The binder covers a patch on a Burkholderiaceae protein-tyrosine-phosphatase made of a loop and the helix that follows it, where aromatic and aliphatic side chains lie among charged ones. The binder is an antibody Fv, with heavy (VH) and light (VL) variable domains. All structures and outcomes here come from computer prediction, and no binding has been measured.

Target sequence: MSGGVLMVCTANLCRSPVAQALLASRMPGVAVASAGVRAPAGRGADALAVQLMAKRGLDLSTHVTTPLAERHVRGAALILTMTHEQRDALLRKWPDAQPKVRRLGEAGGFDVVDPYRRNPFIFELAIAQIEQGLTDWRHAIGELRG

Starting design: VH: QVQLQESGPGLVKPSETLSLTCTVSGGSKFSPFDYYGWIRQPPGKGLEWIGSILGYRSPLYNPSLKSRVTISVDTSKNQFSLKMNSMTAADTAVYYCARYGLDINSKGSGRVDFYMAYWGQGTLVTVSS VL: QSALTQPPSVSGAPGQRVAISCTGSSASIGVNEGVHWYQQLPRTAPKLLIYGDNKRPSGVPDRFSGSQSGTSASLVITGLQPEDEADYFCQSWDFKLNPMVFGTGTKVTVL

Backbone model:
């Protein structure tokens, strides 16, 4: 992905695919991808993530989990991690990326909760946190429209 | 201090719709990260979760009640509401509103503590012809 | 429709120790969610007593304690006092049923 936004979580199963889908829906002119710092390759998104996005009219059924690689880091204009731990993990591997690696919840002072294998209320909270982070970043992301 | 107060009719006829409102005071305004909910208790019996709502987003409902229940928020009035259709005598209960507490600082365990931190006083709703 | 089982009643004299069990399944207790406890004094609303298995909110006396082991949880009241006479409910999440569930309730009687 060249010049767009990269959403990063741990496994690329729940949070970052949801963030990617929500951003793509909100701002169709912005290139967006997602990856995970410890993701499997070639899996689908979490079943609950797919179900919850479908209720919002968004199709995650074609999502393919992607391990974070150097080409993703170099190609992105902005990298938004779900948590500070994911940001730190990314920066240990690619310290030169520091100027463009930020947390999605930075302005609001929060990390996005990990909804994997927890009650469905926690997944809805994660979605609300992602939506707030997208709102907080909307002007910076909007400058990346191609 | 967060305070919750239920309001609505104490008597509902069979087949009619119950409408209750919970007014939240003494705290911060509604945020997209606050959960609120409705719980009921038939006289002399236990507690049953009806449903919950996250801020002003889509609610989550007890599957056994989902077809008859709507929960909504009016942020301008610091209120959230319950509507329950097709009431029967089995729906006679004290209805409580509640605000949730959340503790997501579960280092190493994966545990999330999600509980009803604040309860309203409750309002008795009787379904009778 | 409760998925958590509690004894219907327990009793003790003032100053004694009583314990209330809350029995669930591998889908409801001992998973990613903690067990919470509520006290309901006669003709009043429930009040949070214990959350996250064993944590006390501010204002709850230290004679109330909770624990969890296997698929069961326990609330213990030491130094039982007359004002502890109430109904006690445990609460958790049941991932098999996918709703918030309460225990069947236990009446504590102070003799």
């Amino acid at each position: 992905m060249s010049g767009g936004v990269l959403m990063v979580c741990t496994a690329n199963l729940c949070r970052s695919p949801v963030a990617q889908a929500l951003l793509a829906s909100r701002m169709p002119g912005v290139a967006v991808a997602s990856a995970g710092v410890r993701a499997p390759a070639g899996r689908g998104a979490d079943a609950l993530a797919v179900q919850l996005m479908a209720k919002r009219g968004l199709d995650l059924s074609t999502h393919v989990t992607t391990p974070l690689a150097e080409r993703h880091v170099r190609g992105a204009a902005l990298i938004l991690t779900m948590t500070h731990e994911q940001r730190d993990a990314l920066l240990r591997k690619w310290p030169d990326a520091q100027p463009k690696v930020r947390r999605l919840g930075e302005a609001g002072g929060f990390d996005v909760v990990d909804p994997y294998r927890r009650n469905p209320f926690i997944f809805e909270l994660a979605i609300a946190q992602i939506e707030q982070g997208l709102t907080d970043w909307r002007h910076a992301i909007g400058e990346l429209r191609g | 201090q967060v305070q919750l107060q239920e309001s609505g009719p104490g008597l509902v006829k069979p087949s009619e719709t119950l409408s209750l409102t919970c007014t939240v005071s003494g705290g911060s305004k509604f945020s997209p990260f606050d959960y609120y909910g409705w719980i009921r208790q038939p006289p002399g019996k236990g507690l049953e979760w009806i449903g919950s709502i996250l801020g002003y987003r889509s609610p989550l409902y007890n599957p056994s009640l989902k077809s008859r229940v709507t929960i909504s928020v009016d942020t301008s009035k610091n209120q959230f509401s319950l509507k329950m259709n097709s009431m029967t005598a089995a729906d006679t209960a004290v209805y409580y509103c509640a605000r949730y507490g959340l503790d997501i600082n579960s280092k190493g365990s994966g545990r999330v503590d999600f509980y009803m931190a604040y309860w309203g006083q409750g309002t008795l709703v009787t379904v009778s012809s | 429709q409760s998925a958590l089982t509690q004894p219907p009643s327990v009793s003790g004299a003032p100053g004694q120790r009583v314990a209330i069990s809350c029995t669930g399944s591998s889908a409801s207790i001992g998973v990613n969610e903690g067990v919470h406890w509520y006290q309901q004094l006669p003709r009043t609303a429930p009040k949070l007593l214990i959350y996250g298995d064993n944590k006390r909110p501010s204002g709850v006396p230290d004679r109330f304690s909770g624990s969890q082991s296997g698929t069961s949880a326990s609330l213990v009241i030491t130094g039982l006092q007359p004002e502890d006479e109430a109904d006690y409910f445990c609460q958790s999440w049941d991932f098999k049923l996918n709703p918030m569930v309460f225990g069947t309730g236990t009446k504590v009687t102070v003799l």

Numbering runs sequentially along each chain and follows no antibody scheme. Binder residues are marked VH or VL. Each step is made on, and compared with, the reference: the best design so far.

## Step 1: VL 95

What happens on changing VL phenylalanine 95 to glutamine, in CDR-L3?

Result: The prediction is essentially unchanged, so the reference stays. The ring lies against target Arg118 and Asn119, whereas glutamine only grazes target Arg117. VH Leu60 gains contact with target Pro120, which may offset the loss.

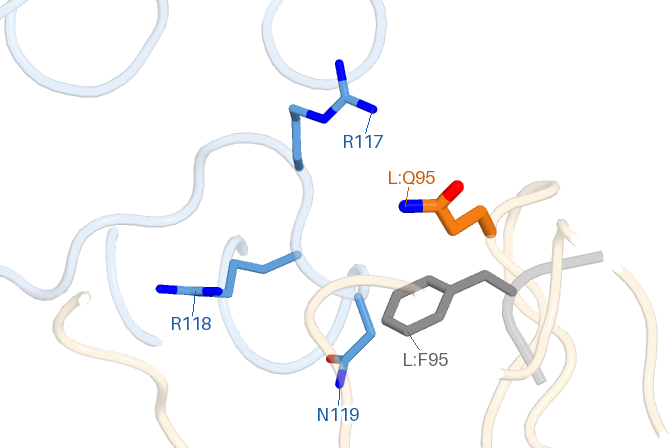
VL phenylalanine 95 to glutamine near target Arg117, Arg118 and Asn119, with the old side chain gray, the new one orange and target residues blue. Throughout, dashed lines are the polar contacts of just the one model drawn; the text goes by what most predictions agree on, which may be fewer bonds.

## Step 2: VH 32 and VL 33

What follows from VH proline 32 to asparagine (CDR-H1) with VL glutamate 33 to glutamine (CDR-L1)?

Result: The pair comes out far behind in the prediction and is dropped. The model no longer places the binder with confidence. In the reference, VH Pro32 brushes target Ala128 and Gln132, while VL Glu33 hydrogen-bonds to the backbone and side chain of target Asn119. Losing either proline's rigidity or glutamate's charge could be responsible.

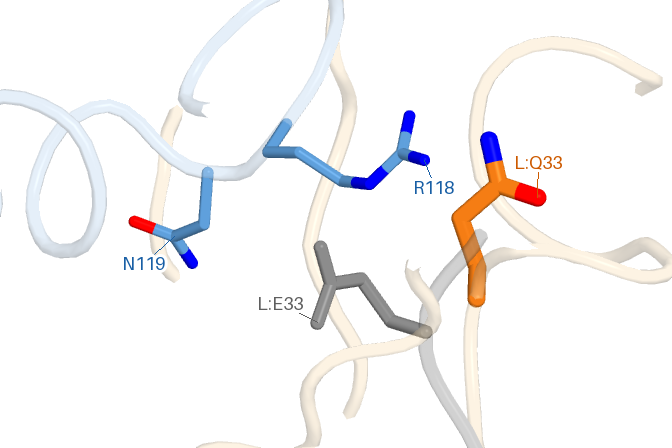
VL glutamate 33 to glutamine, with target Arg118 and Asn119.

## Step 3: VH 35 and 110

How does the design respond to VH tyrosine 35 to tryptophan (CDR-H1) plus VH glycine 110 to asparagine (CDR-H3)?

Result: The modelled interaction gets stronger, and this becomes the reference. Tryptophan keeps tyrosine's packing and hydrogen bond with target Phe121, and its larger ring also reaches target Glu124. Asparagine retains glycine's backbone bond to target Arg118 and adds a hydrogen bond to target Asp114. VH Leu60 also meets target Pro120. Either substitution could account for the gain.

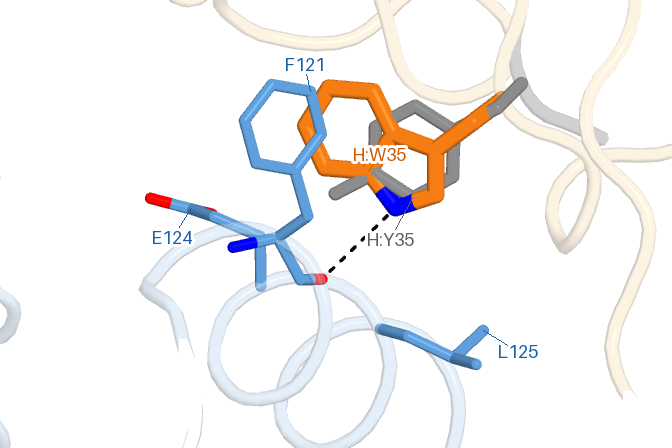
VH tyrosine 35 to tryptophan, with target Phe121, Glu124 and Leu125.

## Step 4: VL 31

What is the effect of VL valine 31 to glutamate, in CDR-L1?

Result: It falls behind in the prediction and is set aside. Neither side chain touches the target consistently, so contacts do not explain this. An extra negative charge near VL Glu33 might unsettle the loop.

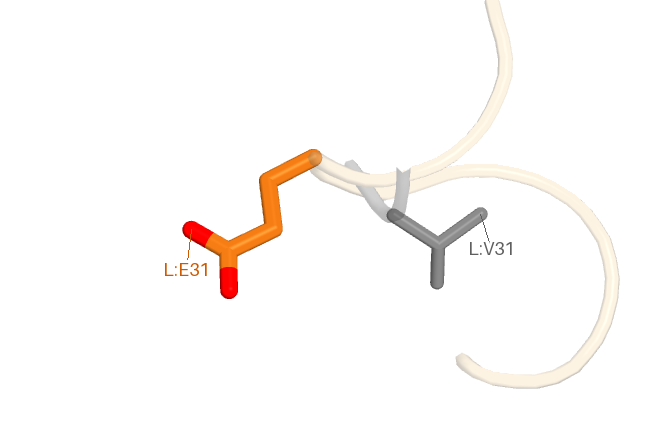
VL valine 31 to glutamate, with no target residue close enough to be drawn.

## Step 5: VL 93

How does VL tryptophan 93 to tyrosine fare in CDR-L3?

Result: Tyrosine comes out ahead in the prediction and joins the reference. Both rings rest against target Asn119 and Phe121, so the contacts offer no explanation. The smaller ring may simply fit this space more comfortably.

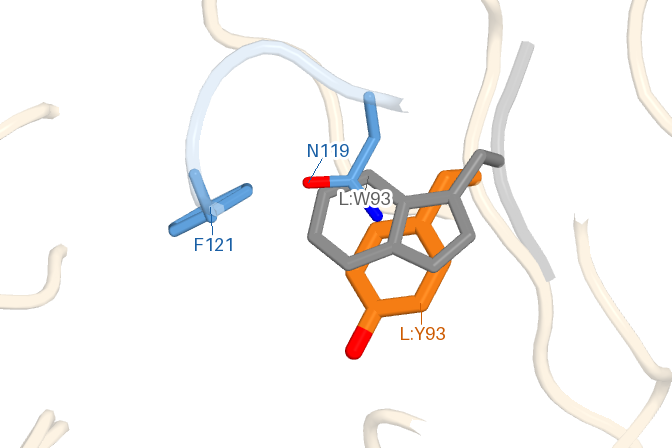
VL tryptophan 93 to tyrosine, with target Asn119 and Phe121.

## Step 6: VL 32

What does VL asparagine 32 to aspartate do in CDR-L1?

Result: The modelled interaction weakens, and asparagine stays. Its amide hydrogen-bonds to the backbone of target Arg117 and packs against that residue. Aspartate, which cannot donate a side-chain hydrogen bond, only skims target Arg118, and VL Glu33 loses its packing on target Asn119. Despite the nearby arginines, the new charge forms no salt bridge.

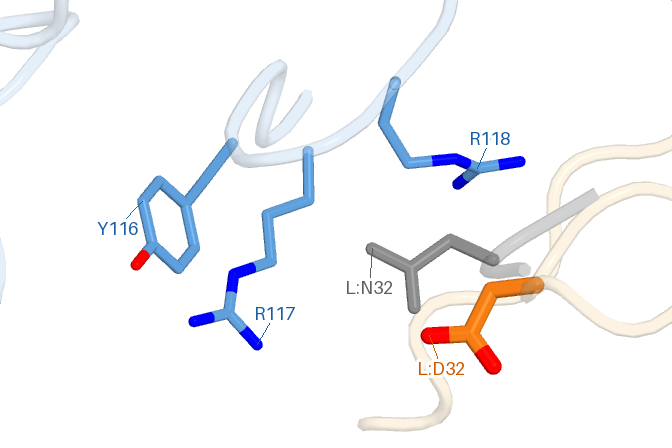
VL asparagine 32 to aspartate, with target Tyr116, Arg117 and Arg118.

## Step 7: VH 33 and 109

What comes of VH phenylalanine 33 to leucine (CDR-H1) alongside VH serine 109 to proline (CDR-H3)?

Result: The pair draws level in the prediction, and the reference is kept. Leucine preserves the ring's contacts with target Phe110, Ala128, Gln129 and Gln132 but misses target Leu125. VH 109 makes no lasting contact as either residue. A smaller hydrophobic side chain seems adequate at VH 33, at least in this pairing.

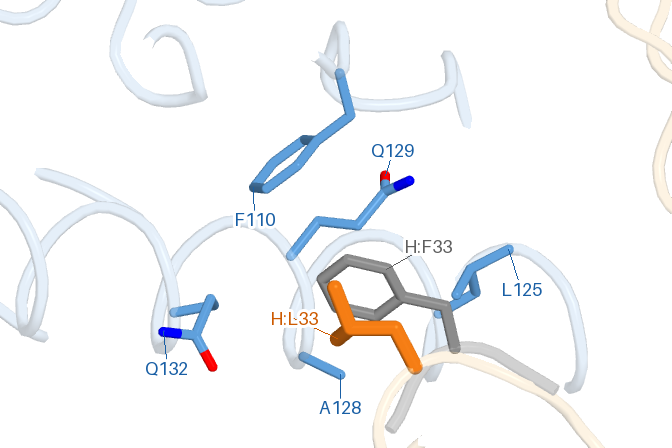
VH phenylalanine 33 to leucine, with target Phe110, Leu125, Ala128, Gln129 and Gln132.

## Step 8: VL 32

And what of VL asparagine 32 to tyrosine?

Result: The modelled interaction holds steady, so asparagine remains. Tyrosine gives up the hydrogen bond to the target Arg117 backbone but lies against both Arg117 and Arg118. Together with step 6, this suggests that packing can substitute for the bond, whereas aspartate supplies neither.

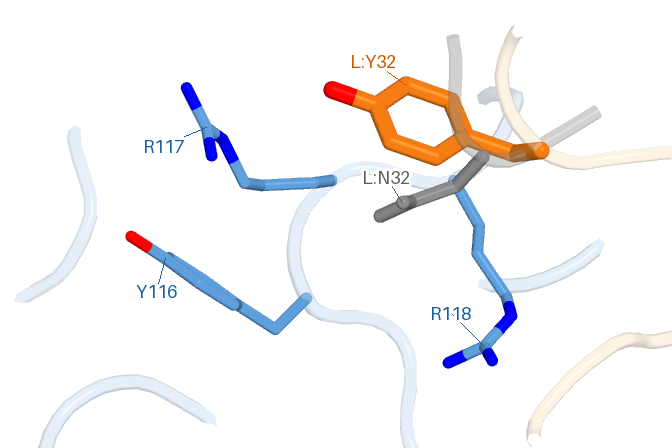
VL asparagine 32 to tyrosine, with target Tyr116, Arg117 and Arg118.

## Step 9: VH 54 and 102

Where do VH leucine 54 to tyrosine (CDR-H2) and VH leucine 102 to isoleucine (CDR-H3) leave the design?

Result: Far behind in the prediction, and both are discarded. VH Leu54 sits on target Glu124 and Leu125, but tyrosine meets Ala128 instead. VH 102 keeps a faint touch on target Leu125 and loses one on Ile122.

The whole binder shifts. VH Trp35 loses its hydrogen bond to target Phe121, VH Phe33 leaves target Phe110, and VH Arg57 approaches the like-charged target Arg56. Some new packing appears, evidently too little to compensate. Crowding by tyrosine is plausible, though neither substitution is tested alone.

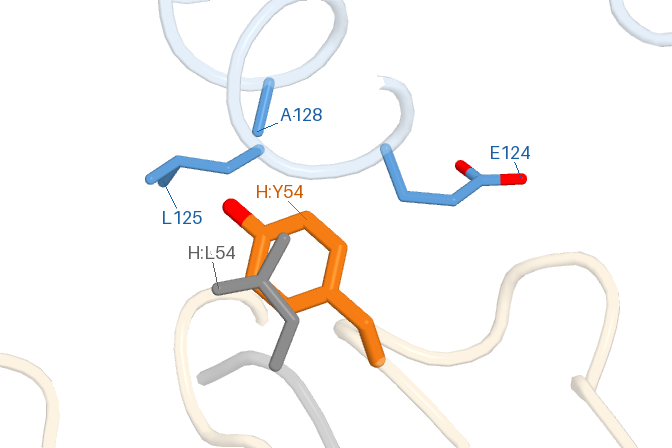
VH leucine 54 to tyrosine, with target Glu124, Leu125 and Ala128.

## Step 10: VH 60 and VL 33

What happens with VH leucine 60 to phenylalanine (CDR-H2) and VL glutamate 33 to arginine?

Result: The modelled interaction gets much weaker, and the reference stands. No reliable binding arrangement emerges. Phenylalanine may be too bulky where VH Leu60 meets target Phe121. Arginine replaces the hydrogen-bonding partner of target Asn119 with a positive charge near target Arg118. As in step 2, VL Glu33 is a suspect, but another substitution accompanies its loss each time.

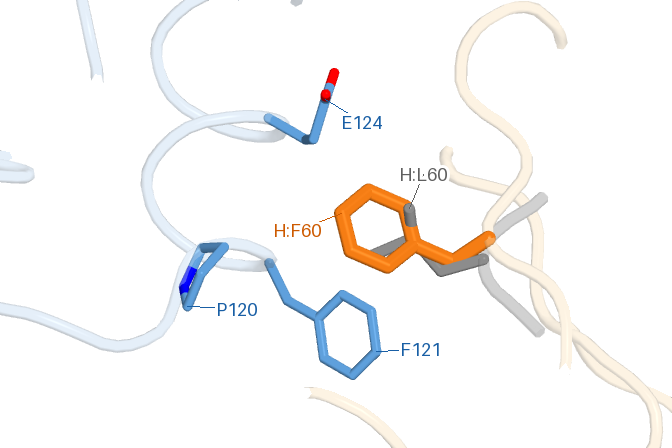
VH leucine 60 to phenylalanine, with target Pro120, Phe121 and Glu124.

## Step 11: VL 93 and 99

How does CDR-L3 take VL tyrosine 93 to asparagine together with VL proline 99 to threonine?

Result: This variant trails far behind in the prediction and is not kept. Asparagine barely reaches target Asn119 and abandons Phe121, while threonine loses proline's light contact with Phe121. VL Asn98 finds target Pro120, but VL Glu33 loosens on target Asn119 and VL Phe95 leaves target Arg118. Removing the aromatic ring, the loop-stiffening proline or both probably disturbs this corner.

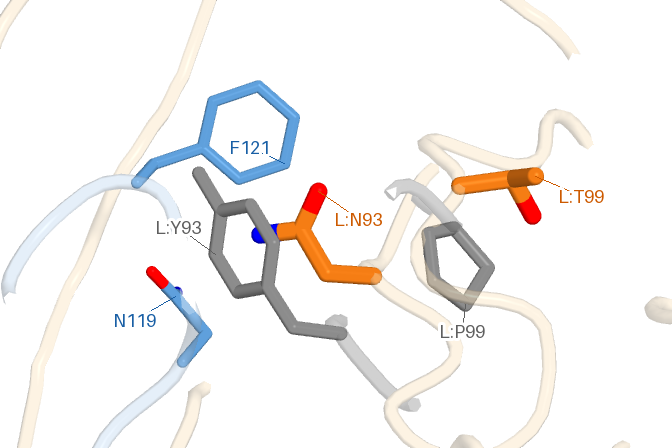
VL tyrosine 93 to asparagine and proline 99 to threonine, with target Asn119 and Phe121.

## Step 12: VH 57

What does VH arginine 57 to methionine change in CDR-H2?

Result: A weaker modelled interaction leaves arginine in place. Arginine packs against target Ala128 and forms a salt bridge with target Glu131. Neutral methionine holds no stable contact, suggesting that a long side chain needs the positive tip to anchor here.

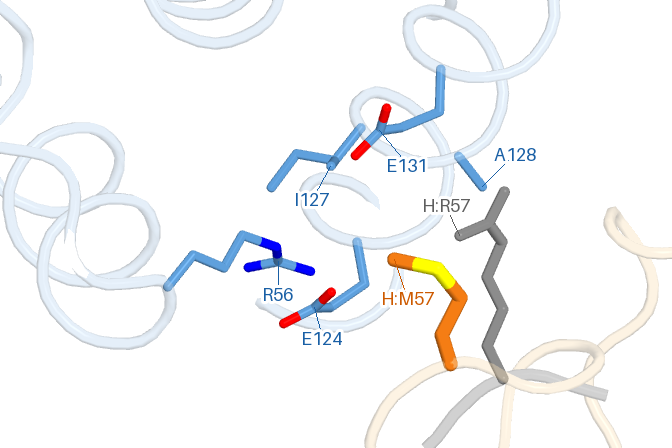
VH arginine 57 to methionine, with target Arg56, Glu124, Ile127, Ala128 and Glu131.

## Step 13: VH 108 and 111

What follows from VH glycine 108 to serine and VH arginine 111 to valine, both in CDR-H3?

Result: The pair comes out ahead in the prediction and becomes the reference. Neither original residue holds a contact. Serine now grazes target Glu85, while valine packs against target Val113 and Ile122, a good hydrophobic match, and bonds through its backbone to target Arg118. VH Asn110 and Val112 give up their Arg118 contacts, and VH Ser109 gains a hydrogen bond to target Asp111. The loop appears to resettle, so credit belongs to the pair.

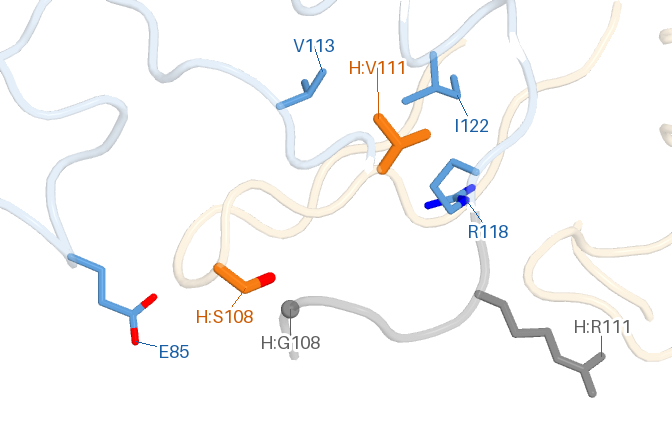
VH arginine 111 to valine and glycine 108 to serine, with the old binder overlaid on the new pose beside target Glu85, Val113, Arg118 and Ile122.

## Step 14: VH 52 and 100

What is the outcome of VH serine 52 to alanine (CDR-H2) with VH tyrosine 100 to aspartate (CDR-H3)?

Result: The modelled interaction is far weaker, and the reference is retained. Alanine still touches target Phe121 as serine does, but aspartate loses tyrosine's slight contact with it. VH Leu102 lets go of target Leu125, VH Ile104 slides from target Val113 to Leu125, and VH Ser109 loses its bond to target Asp111. VL Pro99 gains a backbone bond to target Asn119. The tyrosine may brace CDR-H3, although the serine's role cannot be separated out.

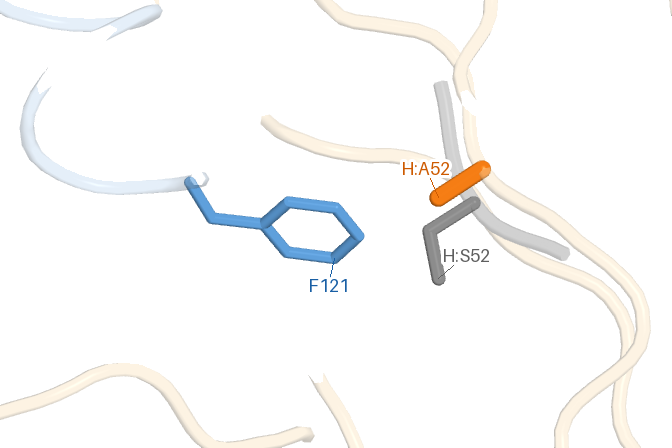
VH serine 52 to alanine, with target Phe121.

## What the target wants

The best design, from step 13, finishes far ahead of the start in the prediction, with a confidently modelled interface. It carries VH Trp35, Ser108, Asn110 and Val111, and VL Tyr93.

Final design: VH: QVQLQESGPGLVKPSETLSLTCTVSGGSKFSPFDWYGWIRQPPGKGLEWIGSILGYRSPLYNPSLKSRVTISVDTSKNQFSLKMNSMTAADTAVYYCARYGLDINSKSSNVVDFYMAYWGQGTLVTVSS VL: QSALTQPPSVSGAPGQRVAISCTGSSASIGVNEGVHWYQQLPRTAPKLLIYGDNKRPSGVPDRFSGSQSGTSASLVITGLQPEDEADYFCQSYDFKLNPMVFGTGTKVTVL

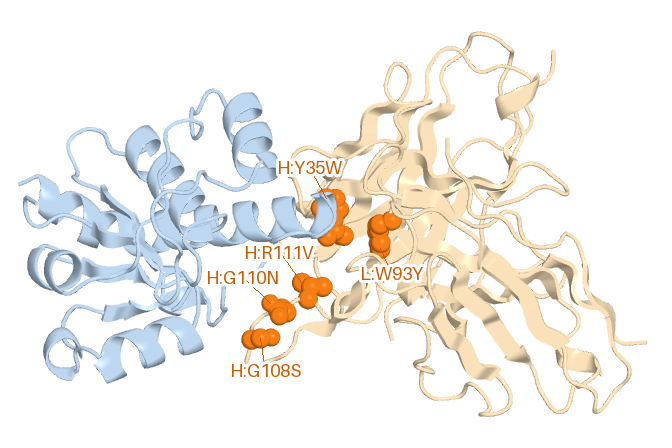
The final complex, with the target pale blue, the binder pale orange and side chains that differ from the start as orange spheres.

The predictions favor a snug, largely aromatic enclosure for target Phe121, including tryptophan at VH 35, tyrosine at VL 93, VH Trp49, Leu60 and Phe114. Along the target helix, they favor hydrophobic side chains at VH 33 and 54, and arginine at VH 57 opposite target Glu131. In CDR-H3, the aliphatic VH Ile104 and Val111 cover target Val113, with the valine also reaching target Ile122.

On the target loop, the favored design has VL Glu33 hydrogen-bonding to target Asn119 and forming a salt bridge with target Arg118. VL 32 accepts an amide or an aromatic ring, and VL 95 tolerates glutamine.

The predictions argue against acidic residues at VL 31 or 32 and methionine at VH 57. With less certainty, because these substitutions come in pairs, they also discourage larger rings at VH 54 or 60, replacing VL Glu33 or Pro99, and small polar residues at VL 93 or VH 100.